The target was an Hpt (histidine phosphotransfer) protein from Halorhodospira, possibly a single domain of it. The site was a mostly helical surface with both hydrophobic and charged side chains, and the binder was a 124-residue nanobody.

Target sequence: MSDRPVIDLEELLDNIGRDEQLADMLLERIQQDLPVRLATLRDALDRGDPEAAHQVSHPIKGALASVRAVEARECARNLDDAARTGDLATARACLPGLEQAAERLEAAIKARRARTS

Starting nanobody: QVQLVESGGGLVQAGGSLRLSCAASGRTSSSFVMGWFRRAPGKEREFVATISWDDGYTFYTDSVKGRFTISRDHAKNTVSLQMNSLRPEDTAVYYCAAISIYDLFNPNSENGYWGQGTRVTVSA

Predicted starting complex, target first:
């Protein structure tokens, strides 16, 4: 598989008129929102509630797509597909990868903020 | 649960001004922003301006910077768009929205609230 960036920043910027301030606002917002949403997702999966998991994972997938978080979006899509069809075993198996991708996303956002400060 | 009503559209000569107003009833989640979008003939809906309800942070698309000013009025629960130095390319239907910040450039969100639109026509 090809080596891809954590955030496809050029695609994000192109989609928003190359406004770096808006890009930073979107990235900051997801950095604040994602940990809470992941905790809610984990709780739903722990309870064995695939509908509750889907209700959380679907918006997560959308937010990650909007900020062009390449790896995390793919992990969220896989989890969301499994939750949507009630496949708890697959959804639970996807969660550690999504959490790891989210940590890499946070690191990439912090690195960008330090470079552009 | 949120209804948005736009007003202030109309016909204006190039170089003129219009002020759009959007009255909101109800409240949205803290992750929603209020803003203006527009759809020009033959084009997809595009973002124009947004304002954060809580801290007043504003953001504008490049083509309107310096000409348009978005503002809020907490007491009236309204958002306004002052449009100065209008050009024929500003001709569009303008929509007020309360929408997730993640959907500013992806308008197919089912989680957002949209007004019916108000038409602005700028004649040469």
């Amino acid at each position: 598989m090809s080596d891809r960036p954590v955030i496809d920043l050029e695609e994000l910027l192109d989609n928003i008129g190359r406004d770096e301030q808006l890009a930073d606002m979107l990235l900051e917002r997801i950095q604040q929102d994602l940990p809470v949403r992941l905790a809610t997702l984990r709780d739903a999966l722990d309870r064995g509630d695939p509908e509750a998991a889907h209700q959380v994972s679907h918006p997560i997938k959308g937010a990650l797509a909007s900020v062009r978080a390449v790896e995390a979006r793919e992990c969220a899509r896989n989890l969301d597909d499994a939750a949507r069809t009630g496949d708890l075993a697959t959804a639970r198996a996807c969660l550690p990868g999504l959490e790891q991708a989210a940590e890499r996303l946070e690191a990439a956002i912090k690195a960008r903020r330090a470079r552009t400060s | 649960q949120v209804q948005l009503v736009e007003s202030g559209g109309g016909l204006v000569q190039a170089g003129g001004s219009l002020r759009l107003s959007c009255a909101a009833s109800g409240r949205t989640s803290s992750s929603f922003v209020m803003g203006w979008f527009r759809r020009a003939p033959g084009k997809e809906r595009e973002f124009v301006a947004t304002i954060s309800w809580d801290d007043g942070y504003t953001f504008y698309t490049d083509s309107v910077k310096g000409r348009f000013t978005i503002s809020r009025d907490h007491a009236k629960n309204t958002v306004s768009l002052q449009m100065n130095s209008l050009r024929p390319e500003d001709t569009a239907v303008y929509y007020c929205a309360a929408i997730s910040i993640y959907d500013l450039f992806n308008p197919n969100s089912e989680n957002g609230y949209w007004g019916q639109g108000t038409r602005v026509t700028v004649s040469a």

On the target, the site took in N15, I16, Q21, L22, M25, L26, R29, I30, D33, H58, A63, S66 and V67 from helices, plus loop residues G17 and D19. Numbering runs sequentially along each chain and follows no antibody scheme. All structures and shifts in binding described here were computed, and none was measured. A script chose the changes, and each variant was compared with its parent sequence, the best design up to that point.

S109A, in the binder's CDR3, ranked about level with the starting design, which remained the parent sequence. The change removed only a hydroxyl group. Neither version could be placed reliably on the target, so there were no contacts to compare.

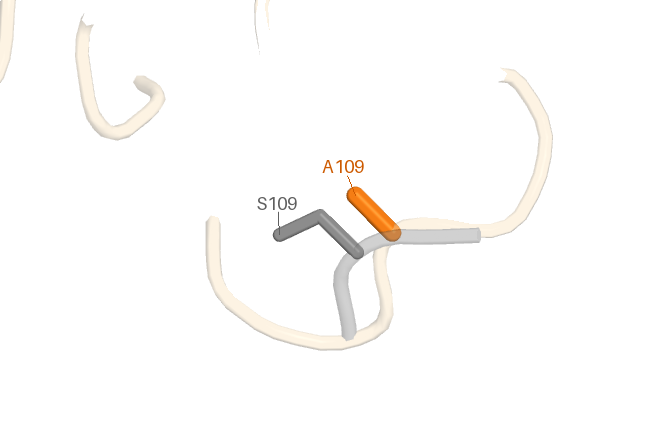
S109A is shown with no target residue near enough to draw; close-ups use gray for the old side chain, orange for the new and blue for target residues. The close-ups each come from a single predicted structure, whose polar contacts are dashed; only those that persist from model to model count as bonds in the text.

F105N, also in CDR3, ranked worse. A large aromatic side chain became a small polar amide, but with the binding geometry uncertain before and after, the loss could not be traced to an interaction.

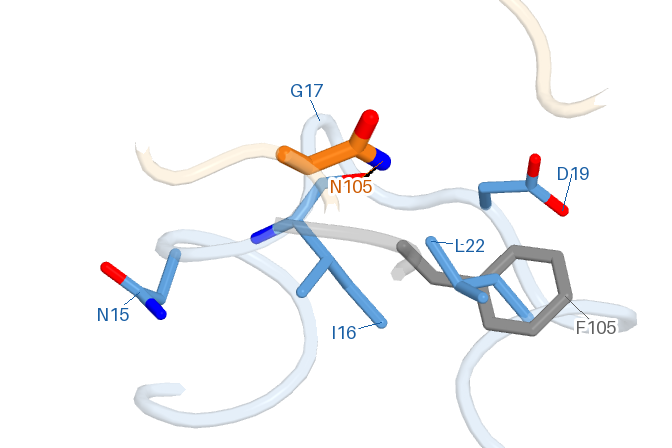
F105N with target N15, I16, G17, D19 and L22, the old binder overlaid on the new pose.

With I101T, the design ranked worse. Threonine kept the branched shape at this CDR3 position while being smaller and more polar. Hydrophobic bulk may have mattered, though no dependable pose backed that up.

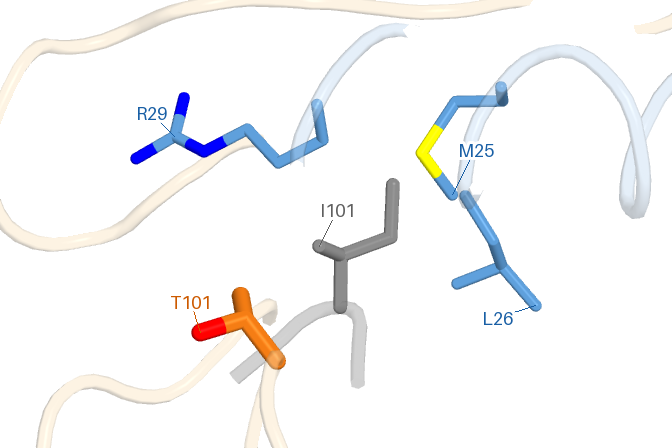
I101T beside target M25, L26 and R29.

D55V+F105N ranked worse than the parent sequence. Removing a negative charge from CDR2 did not rescue the asparagine in CDR3, and the binder's placement stayed unresolved.

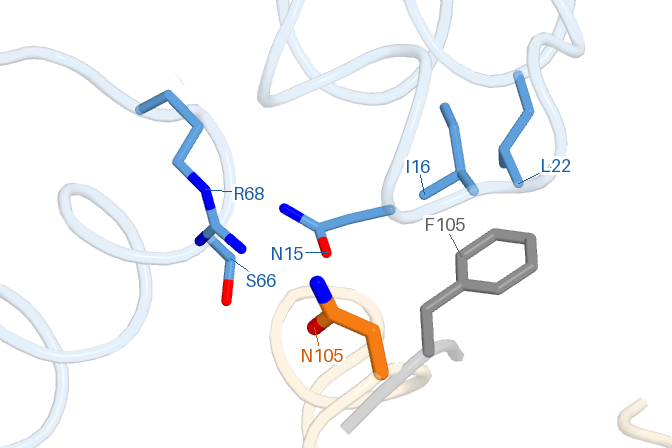
F105N with target N15, I16, L22, S66 and R68.

The pair F59Y+Y102D also ranked worse. It added a hydroxyl in CDR2 and swapped a CDR3 ring for a short acid. The second change was chemically harsher, but nothing separated their effects.

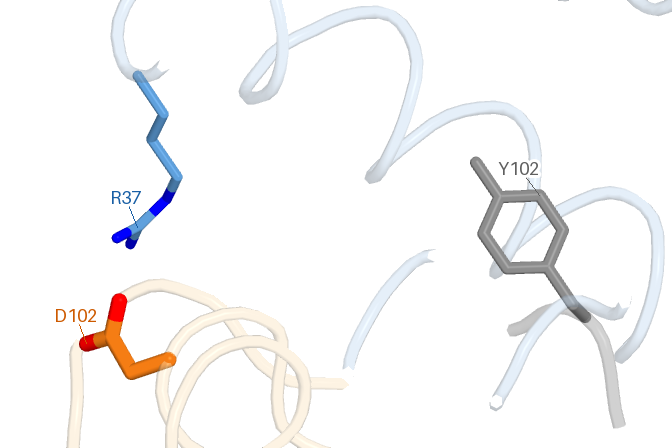
Y102D and target R37, with the old binder superimposed on the new pose.

S30G+F105N ranked worse. Here the asparagine came with a glycine that could have loosened CDR1, and again no trustworthy interface emerged to explain the result.

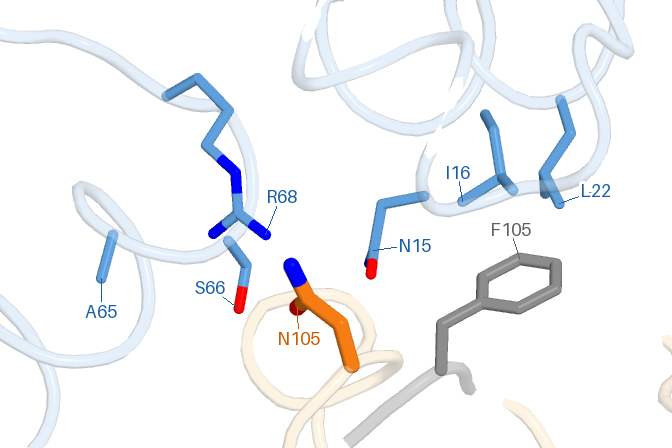
F105N among target N15, I16, L22, A65, S66 and R68.

Y57G+Y102P gave a design that ranked worse. CDR2 and CDR3 each lost a tyrosine, one to flexible glycine and one to rigid proline. Lost aromatic surface or altered loop shape could have been responsible, and the uncertain poses could not say which.

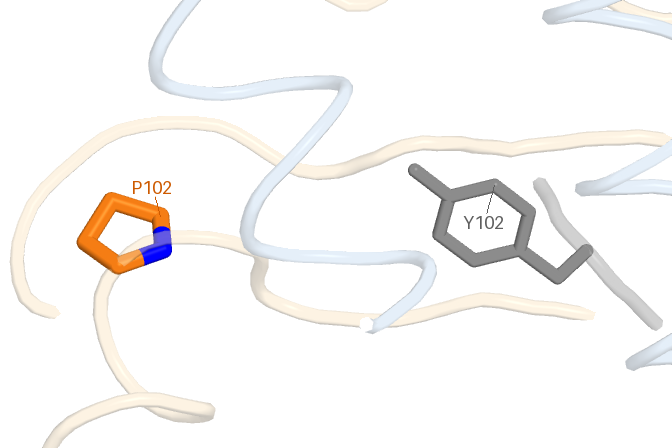
Y102P, with the old binder overlaid on the new pose and no target residue in drawing range.

L104I+N111S left the ranking essentially unchanged and was not kept. Both CDR3 changes were mild, exchanging one aliphatic and one small polar residue for similar ones, and the binder still had no settled position.

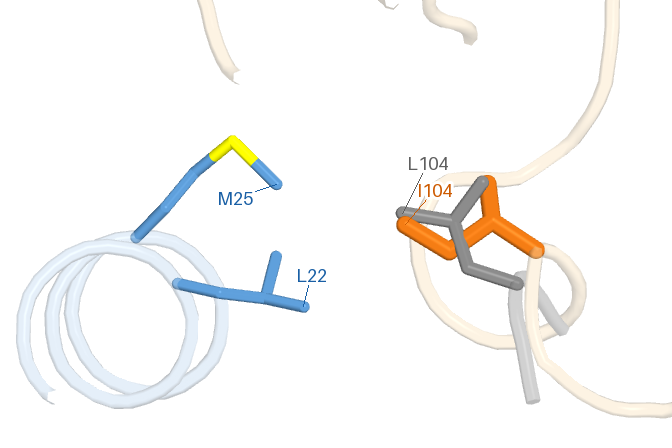
L104I next to target L22 and M25.

For I99L+F105G, both in CDR3, the ranking was worse. Every variant so far that removed binder F105 had fallen behind, suggesting that the ring was useful in the starting sequence, although no reliable contacts showed how.

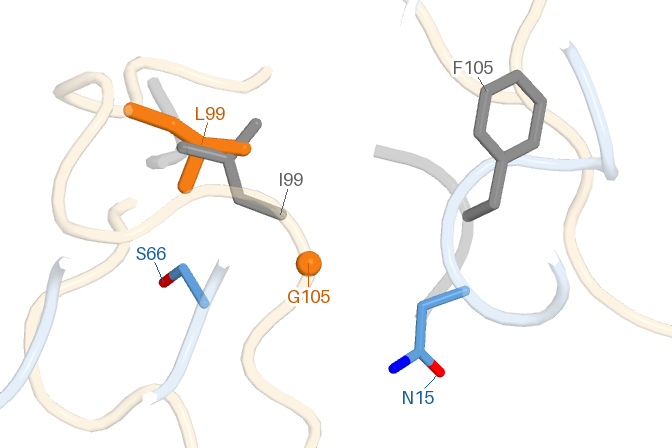
F105G and I99L with target N15 and S66, the old binder laid over the new pose.

S52L+N111D ranked better and became the parent sequence. The complex now had a well-defined predicted pose, in which binder L52 in CDR2 rested against target M25, while D111 in CDR3 made no consistent target contact. Leucine offered the methionine a nonpolar surface that serine lacked, which plausibly helped seat the binder. Since the changes came together, an indirect contribution from D111 remained possible.

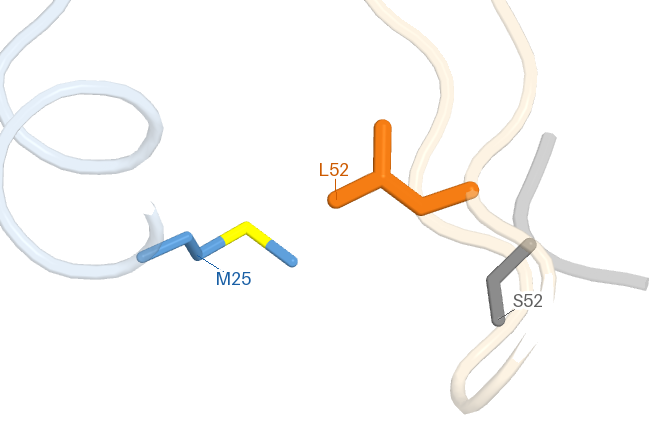
S52L alongside target M25.

L52V+F105Y ranked worse than this new parent. Beforehand, binder L52 had leaned on target M25, and binder F105 on target I16 and L22; afterwards the pose was uncertain. Valine may have been too short to reach, or the tyrosine hydroxyl may have fitted poorly against the hydrophobic pair.

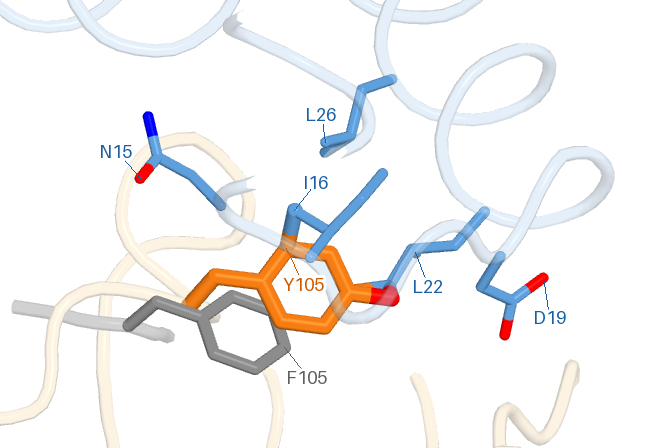
F105Y with target N15, I16, D19, L22 and L26.

S31Q+F105H likewise ranked worse. Binder S31 in CDR1 had only grazed target R29, whereas F105 had been seated on target I16 and L22. A more polar ring could have weakened that packing, or the longer glutamine could have crowded the edge, but the variant gave no reliable geometry to check.

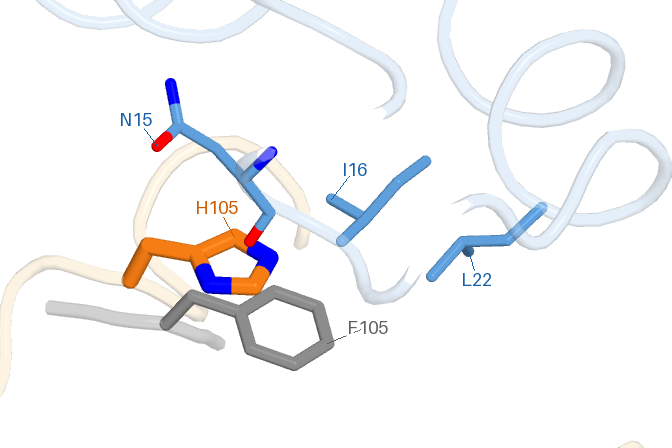
F105H near target N15, I16 and L22.

With Y57H+Y102N, the design ranked far worse. In the parent sequence, binder Y57 hydrogen-bonded to target D19 and lay against Q21 and M25. Binder Y102 nestled among target L26, R29, I30 and A63, hydrogen-bonded to D33 and the I30 backbone, and used its own backbone to bond to target S66.

Tyrosine seemed suited to both spots because it combines a broad packing surface with a hydroxyl at the far end. Histidine and asparagine can form hydrogen bonds but lack that reach and area, and the defined pose disappeared. How the loss divided between the two changes was unknown.

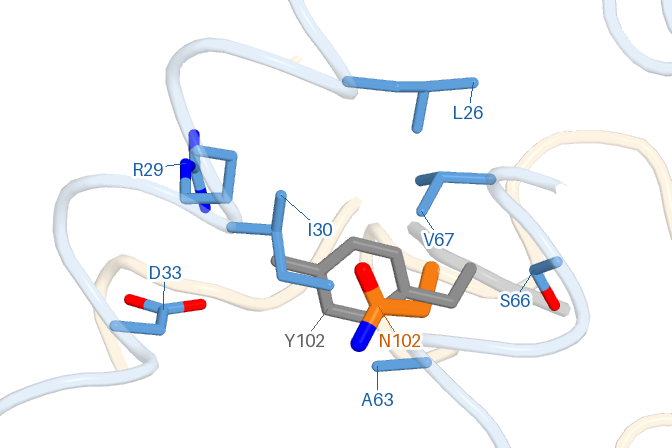
Y102N with target L26, R29, I30, D33, A63, S66 and V67, the variant overlaid on the earlier design's pose.

I101L on its own ranked worse. Binder I101 had pressed against target L26, and the leucine version could not be positioned with confidence. The two side chains are equal in size and similarly hydrophobic, so shape probably mattered. Together with the earlier threonine result, this suggested a need for both branching near the backbone and a fully nonpolar side chain.

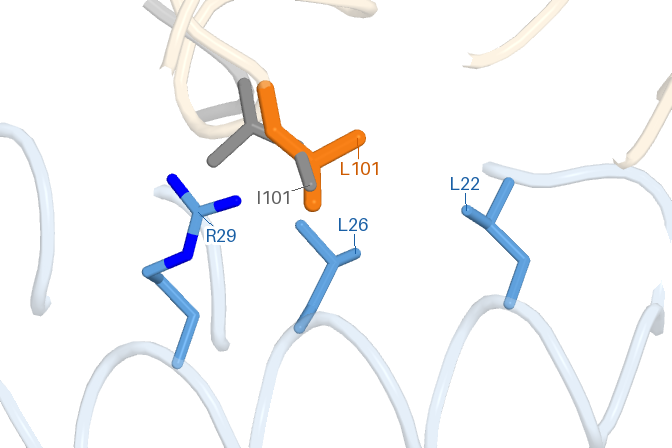
I101L beside target L22, L26 and R29.

D55I+F105I ranked about the same, so the parent sequence stood. Binder D55 had only brushed target M25, and isoleucine packed against it more fully. At binder position 105, the contacts with target I16 and L22 gave way to a glancing one with N15. Elsewhere, binder I101 gained contact with target R29, and binder L104 with target L22 and L26. The gains and losses may simply have cancelled.

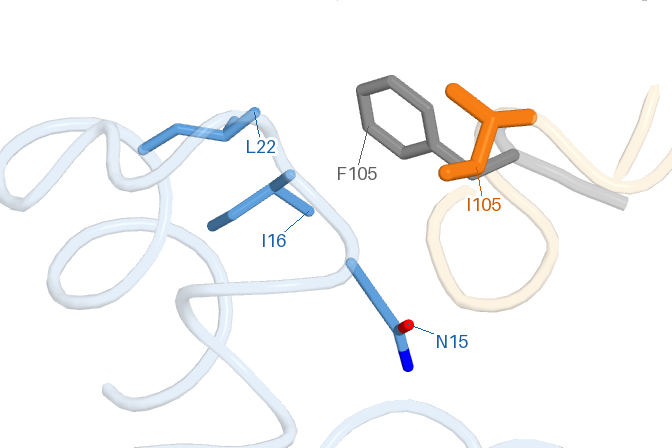
F105I with target N15, I16 and L22.

F105N, made alone on the S52L+N111D parent, ranked far better and was carried forward. The phenylalanine's packing against target I16 and L22 was replaced by a hydrogen bond from asparagine to the backbone of target N15. Binder L104 picked up target L22 and L26, and binder I101 picked up target R29, while binder F59 lost its contact with target D19.

One reading was that removing the ring let neighbouring CDR3 residues settle onto the helix. The isoleucine variant had shown the same neighbouring gains with no net benefit, so the hydrogen bond may have made the difference, though D55I clouded that comparison. The very same F105N had ranked worse in the starting sequence. Its value thus depended on the background, perhaps because a directional bond paid off only once the binder was well seated.

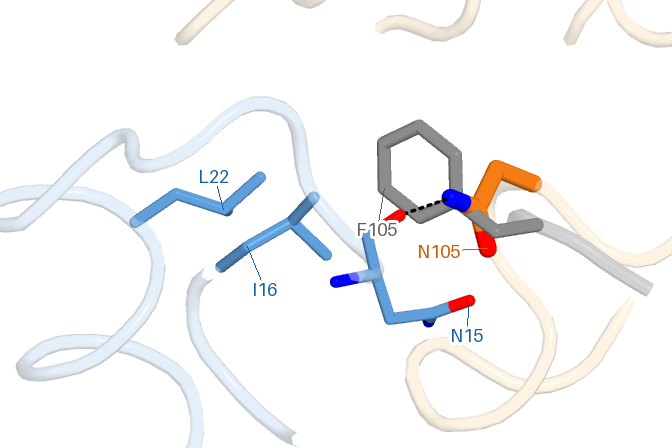
F105N with target N15, I16 and L22.

L52I+S109A ranked better, and both changes entered the parent sequence. Binder L52 had by then been packing against target L22 and M25, whereas I52 made only light contact with L22, M25 and R29. Binder position 109 had no persistent target contact as either residue. The contacts did not explain the gain. S109A had been neutral alone, but in a different background, so isoleucine could not take sole credit.

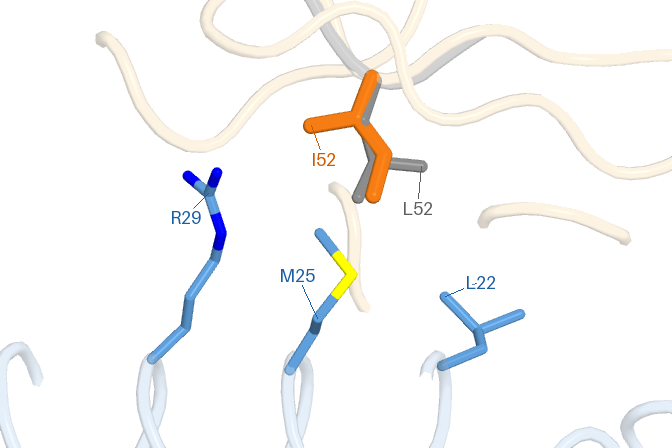
L52I among target L22, M25 and R29.

D55S+I99L ranked better and was kept too. In this parent, binder D55 formed a salt bridge with target R29, which serine gave up for a faint touch on M25. Binder position 99 had no stable contact with the target before or after. In the resulting model, neighbouring binder D54 was paired with target R29, so a second acid may have been dispensable. Leucine could also have helped shape CDR3, and neither change was tested alone.

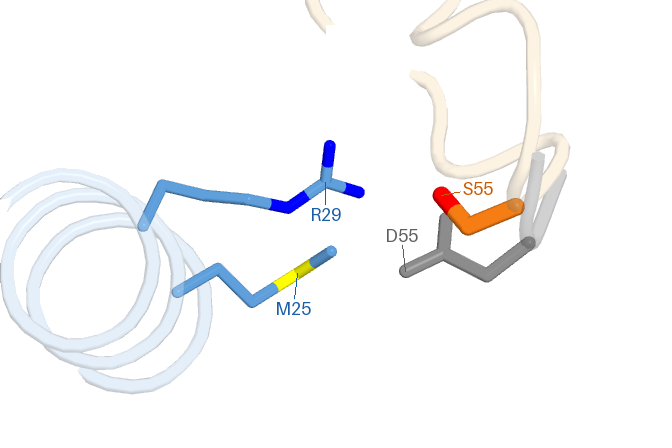
D55S next to target M25 and R29.

That variant was the best design overall. It carried S52I+D55S+I99L+F105N+S109A+N111D, ranked far better than the start and had a confidently predicted interface.

Final nanobody: QVQLVESGGGLVQAGGSLRLSCAASGRTSSSFVMGWFRRAPGKEREFVATIIWDSGYTFYTDSVKGRFTISRDHAKNTVSLQMNSLRPEDTAVYYCAALSIYDLNNPNAEDGYWGQGTRVTVSA

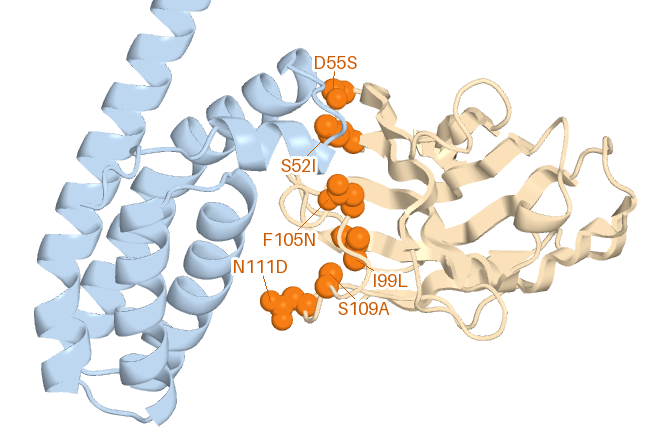
The whole final complex, with the target pale blue, the binder pale orange and side chains that differ from the start as orange spheres.

Against this target, the predictions favored a binder that covered the hydrophobic surface around target L22, M25, L26 and I30 and made polar bonds at its borders. Tyrosines carried much of that interface. Binder Y102 lay against target R29, I30, A63, S66 and V67, with hydrogen bonds to D33, S66 and the backbone of R29 and I30. Binder Y57 bonded to target D19 and covered Q21, L22 and M25. Nonpolar side chains filled out the patch, with binder F59 on target I16 and L22, binder I101 on target L26 and R29, and binder L104 on target L22 and L26.

The best model also used an acid at binder position 54 to meet target R29. The higher-ranked designs had leucine or isoleucine at binder position 52 near target M25, always alongside D111, and in that setting the predictions strongly favored asparagine at 105 to reach the backbone of target N15. They disfavored threonine or leucine at 101 and replacing the two tyrosines together. Variants with tyrosine, histidine or glycine at 105, or valine at 52, also ranked worse, although each carried a second change that may have shared the blame.